# Fitting a minibinder to a Microgenomates NUDIX protein

The binder covers a patch of loops, a strand and a helical stretch on a NUDIX domain protein from the Microgenomates group. Positively charged arginines and lysines share this surface with nonpolar side chains and a histidine. The binder is a helical miniprotein of 94 residues.

Target sequence: MSISLNANAAILKGKKILVTREKNRKLYLLPGGGIKKDEDPQQALIRELHEELGIKIDNKNLESLGKFSAPKVGRKTERETQVFIVKKWSGEILPQGEVEAIEWINSNNLSLSLEWILKHLVIPKLREKGIIY

Starting binder: MEEEVYKKYKVPENVRELVRELGKLIKDGEVLKALHEALKKYGDDDDKRVEEAKRIVRKYVKNPKRIINIIEDEEIGALSALYVLYEIYKRKRQ

Backbone model:
């Protein structure tokens, strides 16, 4: 069985999270990316957030929200992401690399097309926990 | 029969809702079969799966707009639902 492993961040400002859209893509998703062979999820996320947004994050400021998986039906590879809540960072958030756009959203920002895990699993859990609006 | 398929594939409730919605929109078993075969052919290439699913729907379904919107808005979830829908259809005919 093949598993694709990602680490992604729910970066908080007030009761909103940051979502990103990559070049040539329609859907917004949580910033982050694939975990390399010799990385743990925290290392991967810190690297990805610097590459995508230009920010630096202390490992102590990563709080796990949990692991989330997309439906596997009709697929060979299972997609799994570990999501971390991030409340503190240094530097200014600026879209970089493959990131073309950023938005701050709560559960009521319905005009954006959102990636499946974010829309159906992460946002509902953040809302249920009172972390976002 | 639907419940057997949902259990076999461990289909989440929000995908089950998509199965029900898409089932009202696509009644032609040959279209469902073509979609299912395309999804199998392109396996883990979700971009090709989305584009091929939309192509088939545009070509063979009289009123494709709502189905296309579902595919674009749900991507992996909609693809999963289309796969499951044919599995349900196939079992009802046996």

Every structure and binding effect here is computed, not measured. Each mutant is compared with the parent, the best design so far. Residues belong to the binder unless marked as the target's.

## 1. What do D44E, E75L and V84I do together?

They are predicted to destabilize the complex greatly. In the parent, loop residue D44 hydrogen-bonds to the backbone of target K76 and T77, E75 rests on target L27, and V84 touches target V73. Glutamate may be too long for the backbone bonds, but the mutant has no reliable docked model in which to check.

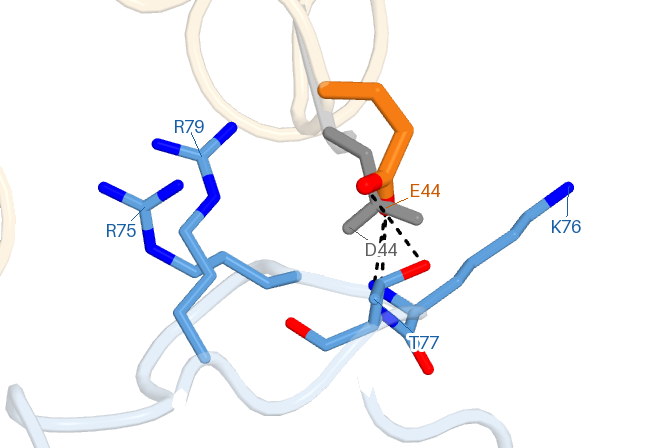
D44E is shown near target R75, K76, T77 and R79, with the old side chain gray, the new one orange and target residues blue. Throughout, dashed lines are the polar contacts of just the one model drawn; a bond that most other predictions lack is treated as absent in the text.

## 2. How does the binder respond to R49Y, I76V and S80V?

Predicted binding is much weaker. R49 donates a hydrogen bond to the backbone of target G74, while I76 and S80, in helix 6, only graze the area around target P71. Tyrosine might forfeit that bond, though the mutant's placement is too uncertain to tell.

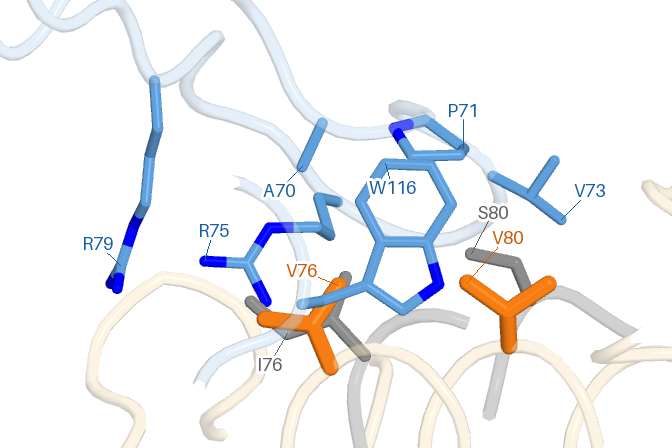
I76V and S80V appear with target P71, V73, R75 and W116.

## 3. What comes of G43V with E75Q?

The pair is predicted to stabilize the complex greatly and becomes the parent. Glycine hardly reaches the target from its loop, whereas V43 lies against target R75 and K76, whose long hydrocarbon stems suit a nonpolar neighbor. Q75 keeps the contact with target L27 without a charge, and I76 gains one with target R79. Either replacement could contribute.

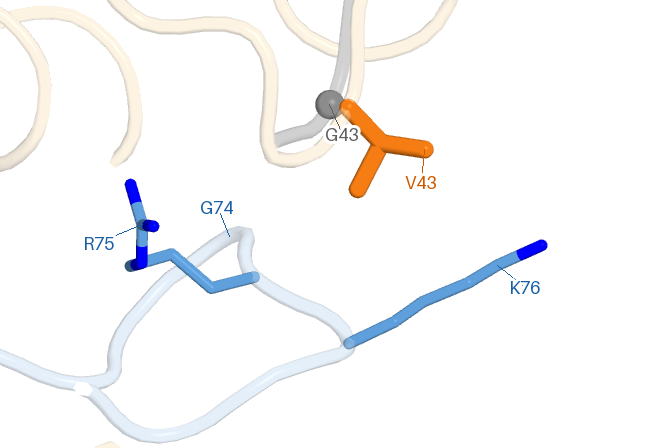
G43V sits beside target G74, R75 and K76.

## 4. Do L18A and I76V make a difference?

Predicted binding is essentially unchanged, so the parent stays. Position 18, in helix 2, has no lasting target contact with either residue. The shorter V76 keeps target W116 but lets go of target R75 and R79, while Q75 gains a hydrogen bond to the backbone of target W116. Gains and losses may cancel.

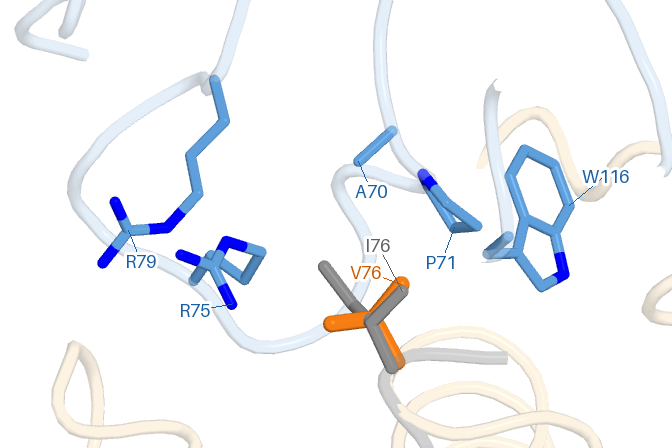
I76V is drawn with target R75, R79 and W116.

## 5. What happens with I76Q and S80F?

A large destabilization is predicted, and no dependable binding arrangement emerges. Glutamine puts a polar amide where isoleucine meets target R75, R79 and W116. Phenylalanine adds a ring where serine skims target P71 and V73. Lost nonpolar contact and crowding are both plausible causes.

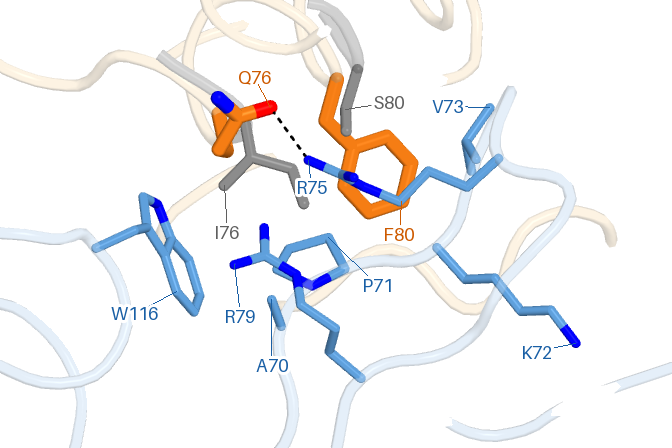
I76Q and S80F are shown among target P71, V73, R79 and W116.

## 6. Where do V43F and D73N lead?

They lead to weaker predicted binding. F43 adds target G74 to valine's contacts, and position 73, in helix 5, stays marginal as asparagine. Elsewhere, E72 loses its salt bridge to target K26. That loss, or the removal of a negative charge near a basic surface, may outweigh the ring's extra contact.

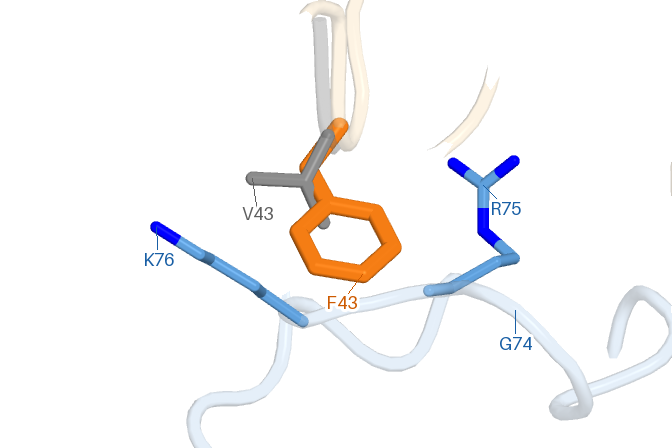
V43F appears next to target G74, R75 and K76.

## 7. What is the effect of N14A, S80A and K92R?

Predicted binding is stronger, and all three are carried forward. A14, in helix 2, meets target W116 and H120 as asparagine does, and A80 now settles on target P71. Position 92 makes no steady contact either way. P12 gains target W116, while I76 trades target R75 for target A70 and P71. Small, nonpolar, helix-favoring alanines may let the surfaces fit more closely, though no replacement is tested alone.

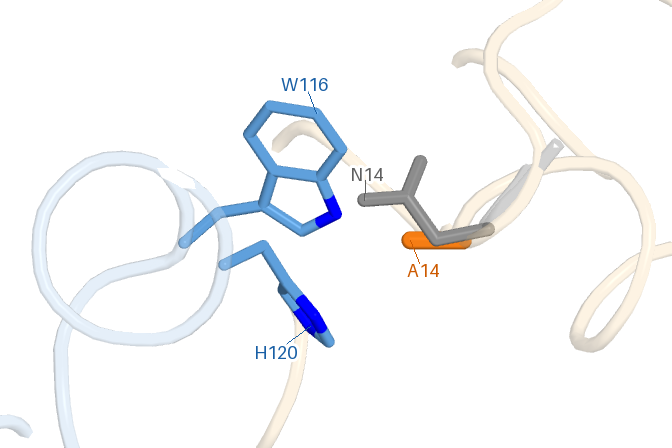
N14A faces target W116 and H120.

## 8. How do L18A and I76V fare in this parent?

This time they are predicted to stabilize the complex, and both are kept. A18 remains off the interface, and V76 retains target W116 while giving up target A70 and P71. These contacts do not explain the gain. The same pair is neutral in mutant 4, so its value appears to depend on the replacements added in between.

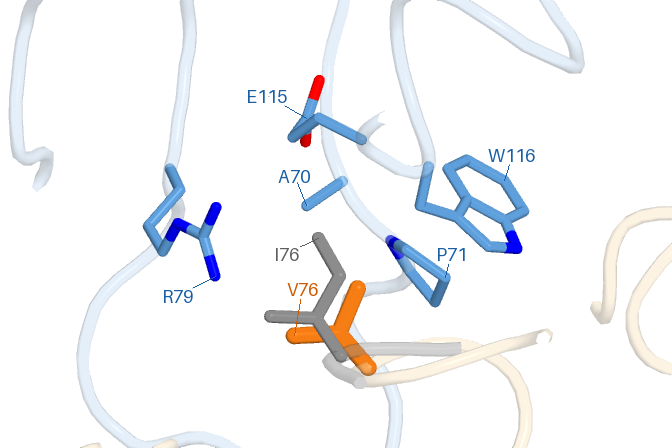
I76V is seen with target A70, P71 and W116.

## 9. What follows from D46N and Y83A?

The mutant is predicted to bind far more weakly. D46, in helix 4, forms salt bridges with target R75 and R79, whereas neutral asparagine keeps only a hydrogen bond to the former. A83 still touches target V73 but no longer target G74. D44 also loses its bridge to target R75 and its bond to the target K76 backbone, suggesting that the whole acidic cluster loosens.

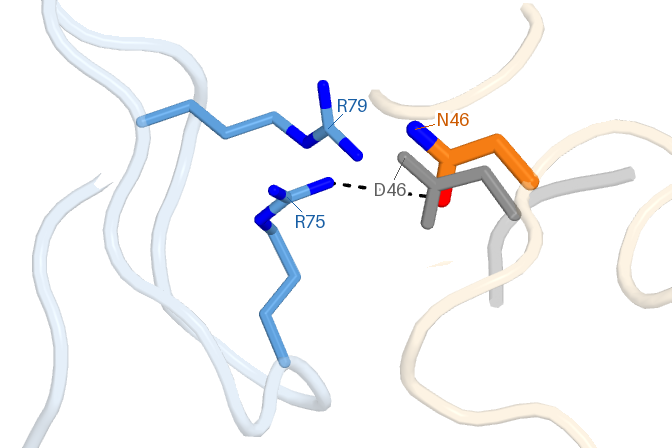
D46N is shown with target R75 and R79.

## 10. What do V15K, D47N and R49K change?

Predicted binding weakens sharply, with no trustworthy model of the complex. K15 places a charge where valine touches target P71, and N47 removes the charge that pairs with target R25. K49 stays positive near target R75 but may miss arginine's bond to the target G74 backbone. Any of these could be responsible.

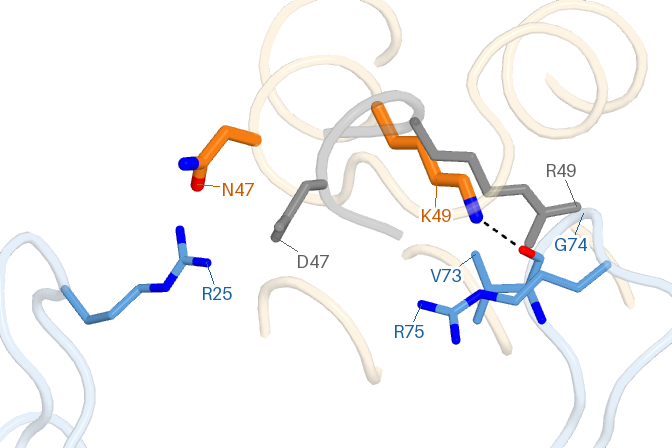
R49K and D47N are drawn with target R25, G74 and R75.

## 11. How does the complex respond to A14D, E74D and Q75E?

It is predicted to be much less stable. D14 gains a hydrogen bond to target H120, and E75 a salt bridge to target R25. However, shortening E74 in helix 5 removes its salt bridge to target K119 and its hydrogen bond to target H120, and A80 leaves target P71. The new polar contacts apparently cannot make up for the losses.

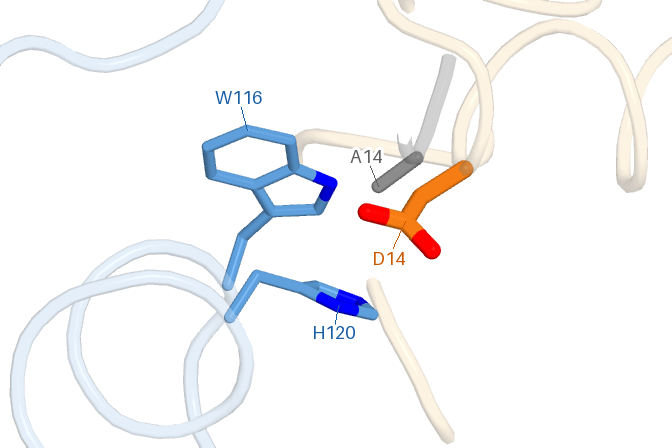
A14D lies beside target W116 and H120.

## 12. What results from V43D, R49Y and Q75Y?

The three are predicted to destabilize the complex severely. D43 makes a backbone hydrogen bond with target R75 but stops packing against it, Y49 loses the bond to target G74, and Y75 stays on target L27. D44 loses its bridge to target R75 and its hold on target K76. A weakened grip on this target loop is a likely cause.

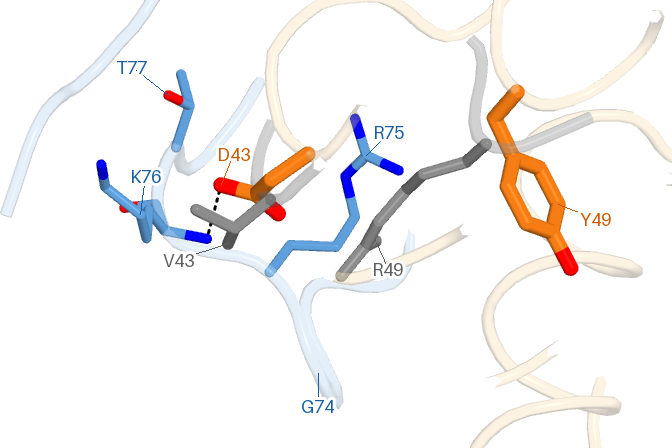
V43D and R49Y appear with target G74, R75, K76 and T77.

## 13. Do V43I and Y83L shift the balance?

Predicted binding stays about level, and neither is kept. I43 holds target K76 but not target R75, which D44 now packs against. L83 keeps target V73 without target G74, and Y9 loses its contact with target V73. Both positions seem to tolerate a similar nonpolar residue, at least in combination.

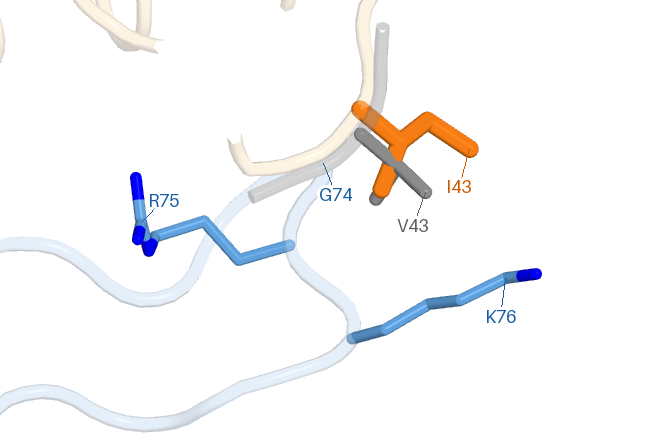
V43I is pictured with target G74, R75 and K76.

## 14. What about E74R with Q75M?

Much weaker binding is predicted. M75 preserves the contact with target L27, but R74 loses both polar links to target K119 and H120 and merely brushes target W116. Reversing the charge opposite a lysine is the more likely culprit.

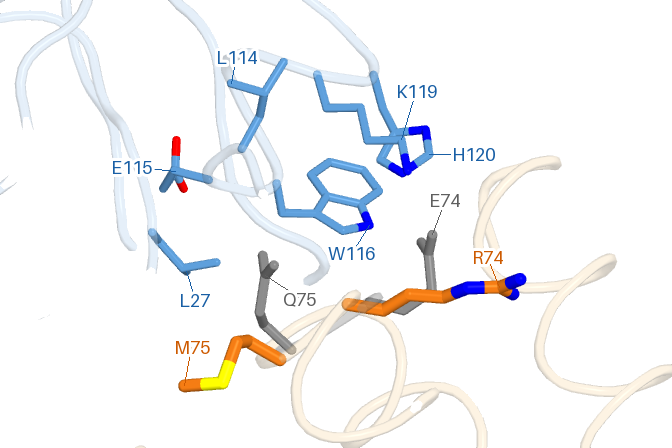
E74R and Q75M are shown with target L27, W116, K119 and H120.

## 15. How do A14L and D46G play out?

Predicted stability falls steeply. L14 reaches target W116 as well as target H120, while P12 loses target W116. G46 abandons the bridges to target R75 and R79, and D44 slips off target K76. The parallel with mutant 9 points to position 46, and glycine may also loosen helix 4.

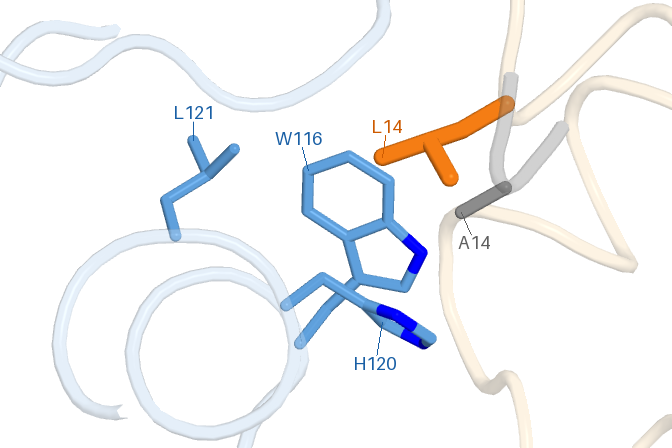
A14L sits near target W116, H120 and L121.

## 16. What do E74D, V76D and A80S bring?

They are predicted to destabilize the complex. D74 keeps the bond to target H120 but not the bridge to target K119, and S80 only grazes target P71. D76 still touches target W116 and bridges to target R75 and R79, yet it lies near the like-charged target E115, and D44 loses its bridge to target R75. The new acid may partly compete with an existing one.

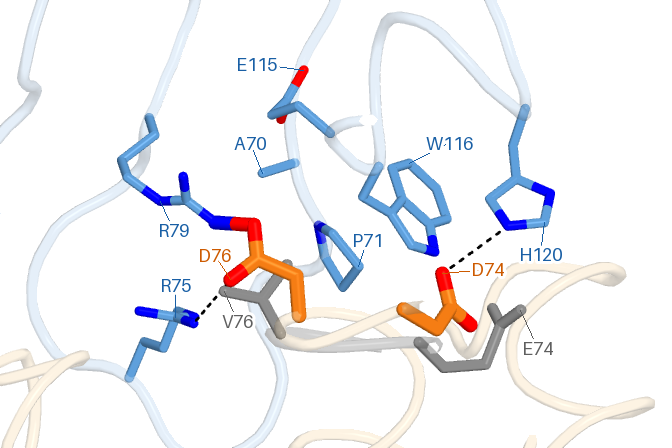
V76D and E74D are drawn with target R75, R79, E115, W116 and H120.

## 17. What is the outcome of D44E with E74I?

Predicted binding is far weaker, and the binder cannot be placed with confidence. Isoleucine cannot supply E74's polar links to target K119 and H120. E44 keeps its charge, but the extra methylene may spoil the fit to target R75, K76 and T77. Their separate effects remain unknown.

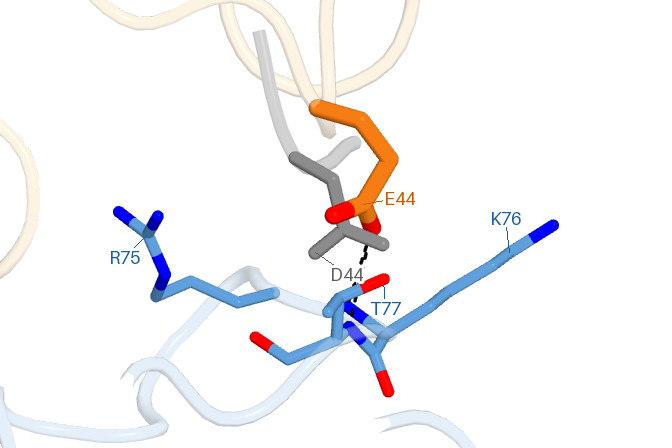
D44E appears with target R75, K76 and T77.

## What does this target want from a binder?

The best design is mutant 8, carrying N14A, L18A, G43V, E75Q, I76V, S80A and K92R. It has a confidently modelled interface and much stronger predicted binding than the start.

Final binder: MEEEVYKKYKVPEAVREAVRELGKLIKDGEVLKALHEALKKYVDDDDKRVEEAKRIVRKYVKNPKRIINIIEDEQVGALAALYVLYEIYKRRRQ

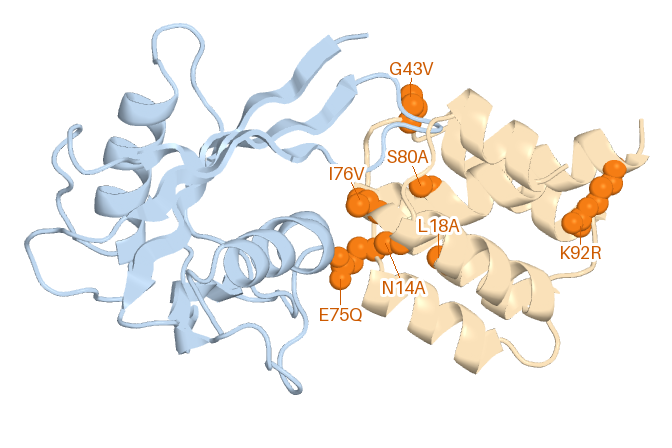
The final complex shows the target in pale blue, the binder in pale orange and side chains that differ from the start as orange spheres.

The predictions favor acids matched to the target's basic residues: D44 at target R75 and the backbone of target K76 and T77, D46 at target R75 and R79, D47 at target R25, and E74 at target K119 and H120. R49 adds a bond to the target G74 backbone. Every mutant altering one of these has weaker predicted binding, though always with other replacements present.

Around them, the predictions favor compact nonpolar residues: valine or isoleucine at 43 against target K76, A14 at target H120, V76 at target W116, and V15 and A80 at target P71. Tyrosine or leucine at 83 joins V84 on target V73, and neutral Q75 covers target L27.

The predictions argue against removing those acids or changing their length, placing large rings at 43 or 80, and putting polar residues at 76. A new salt bridge is no assurance of stronger predicted binding when established contacts are lost along the way.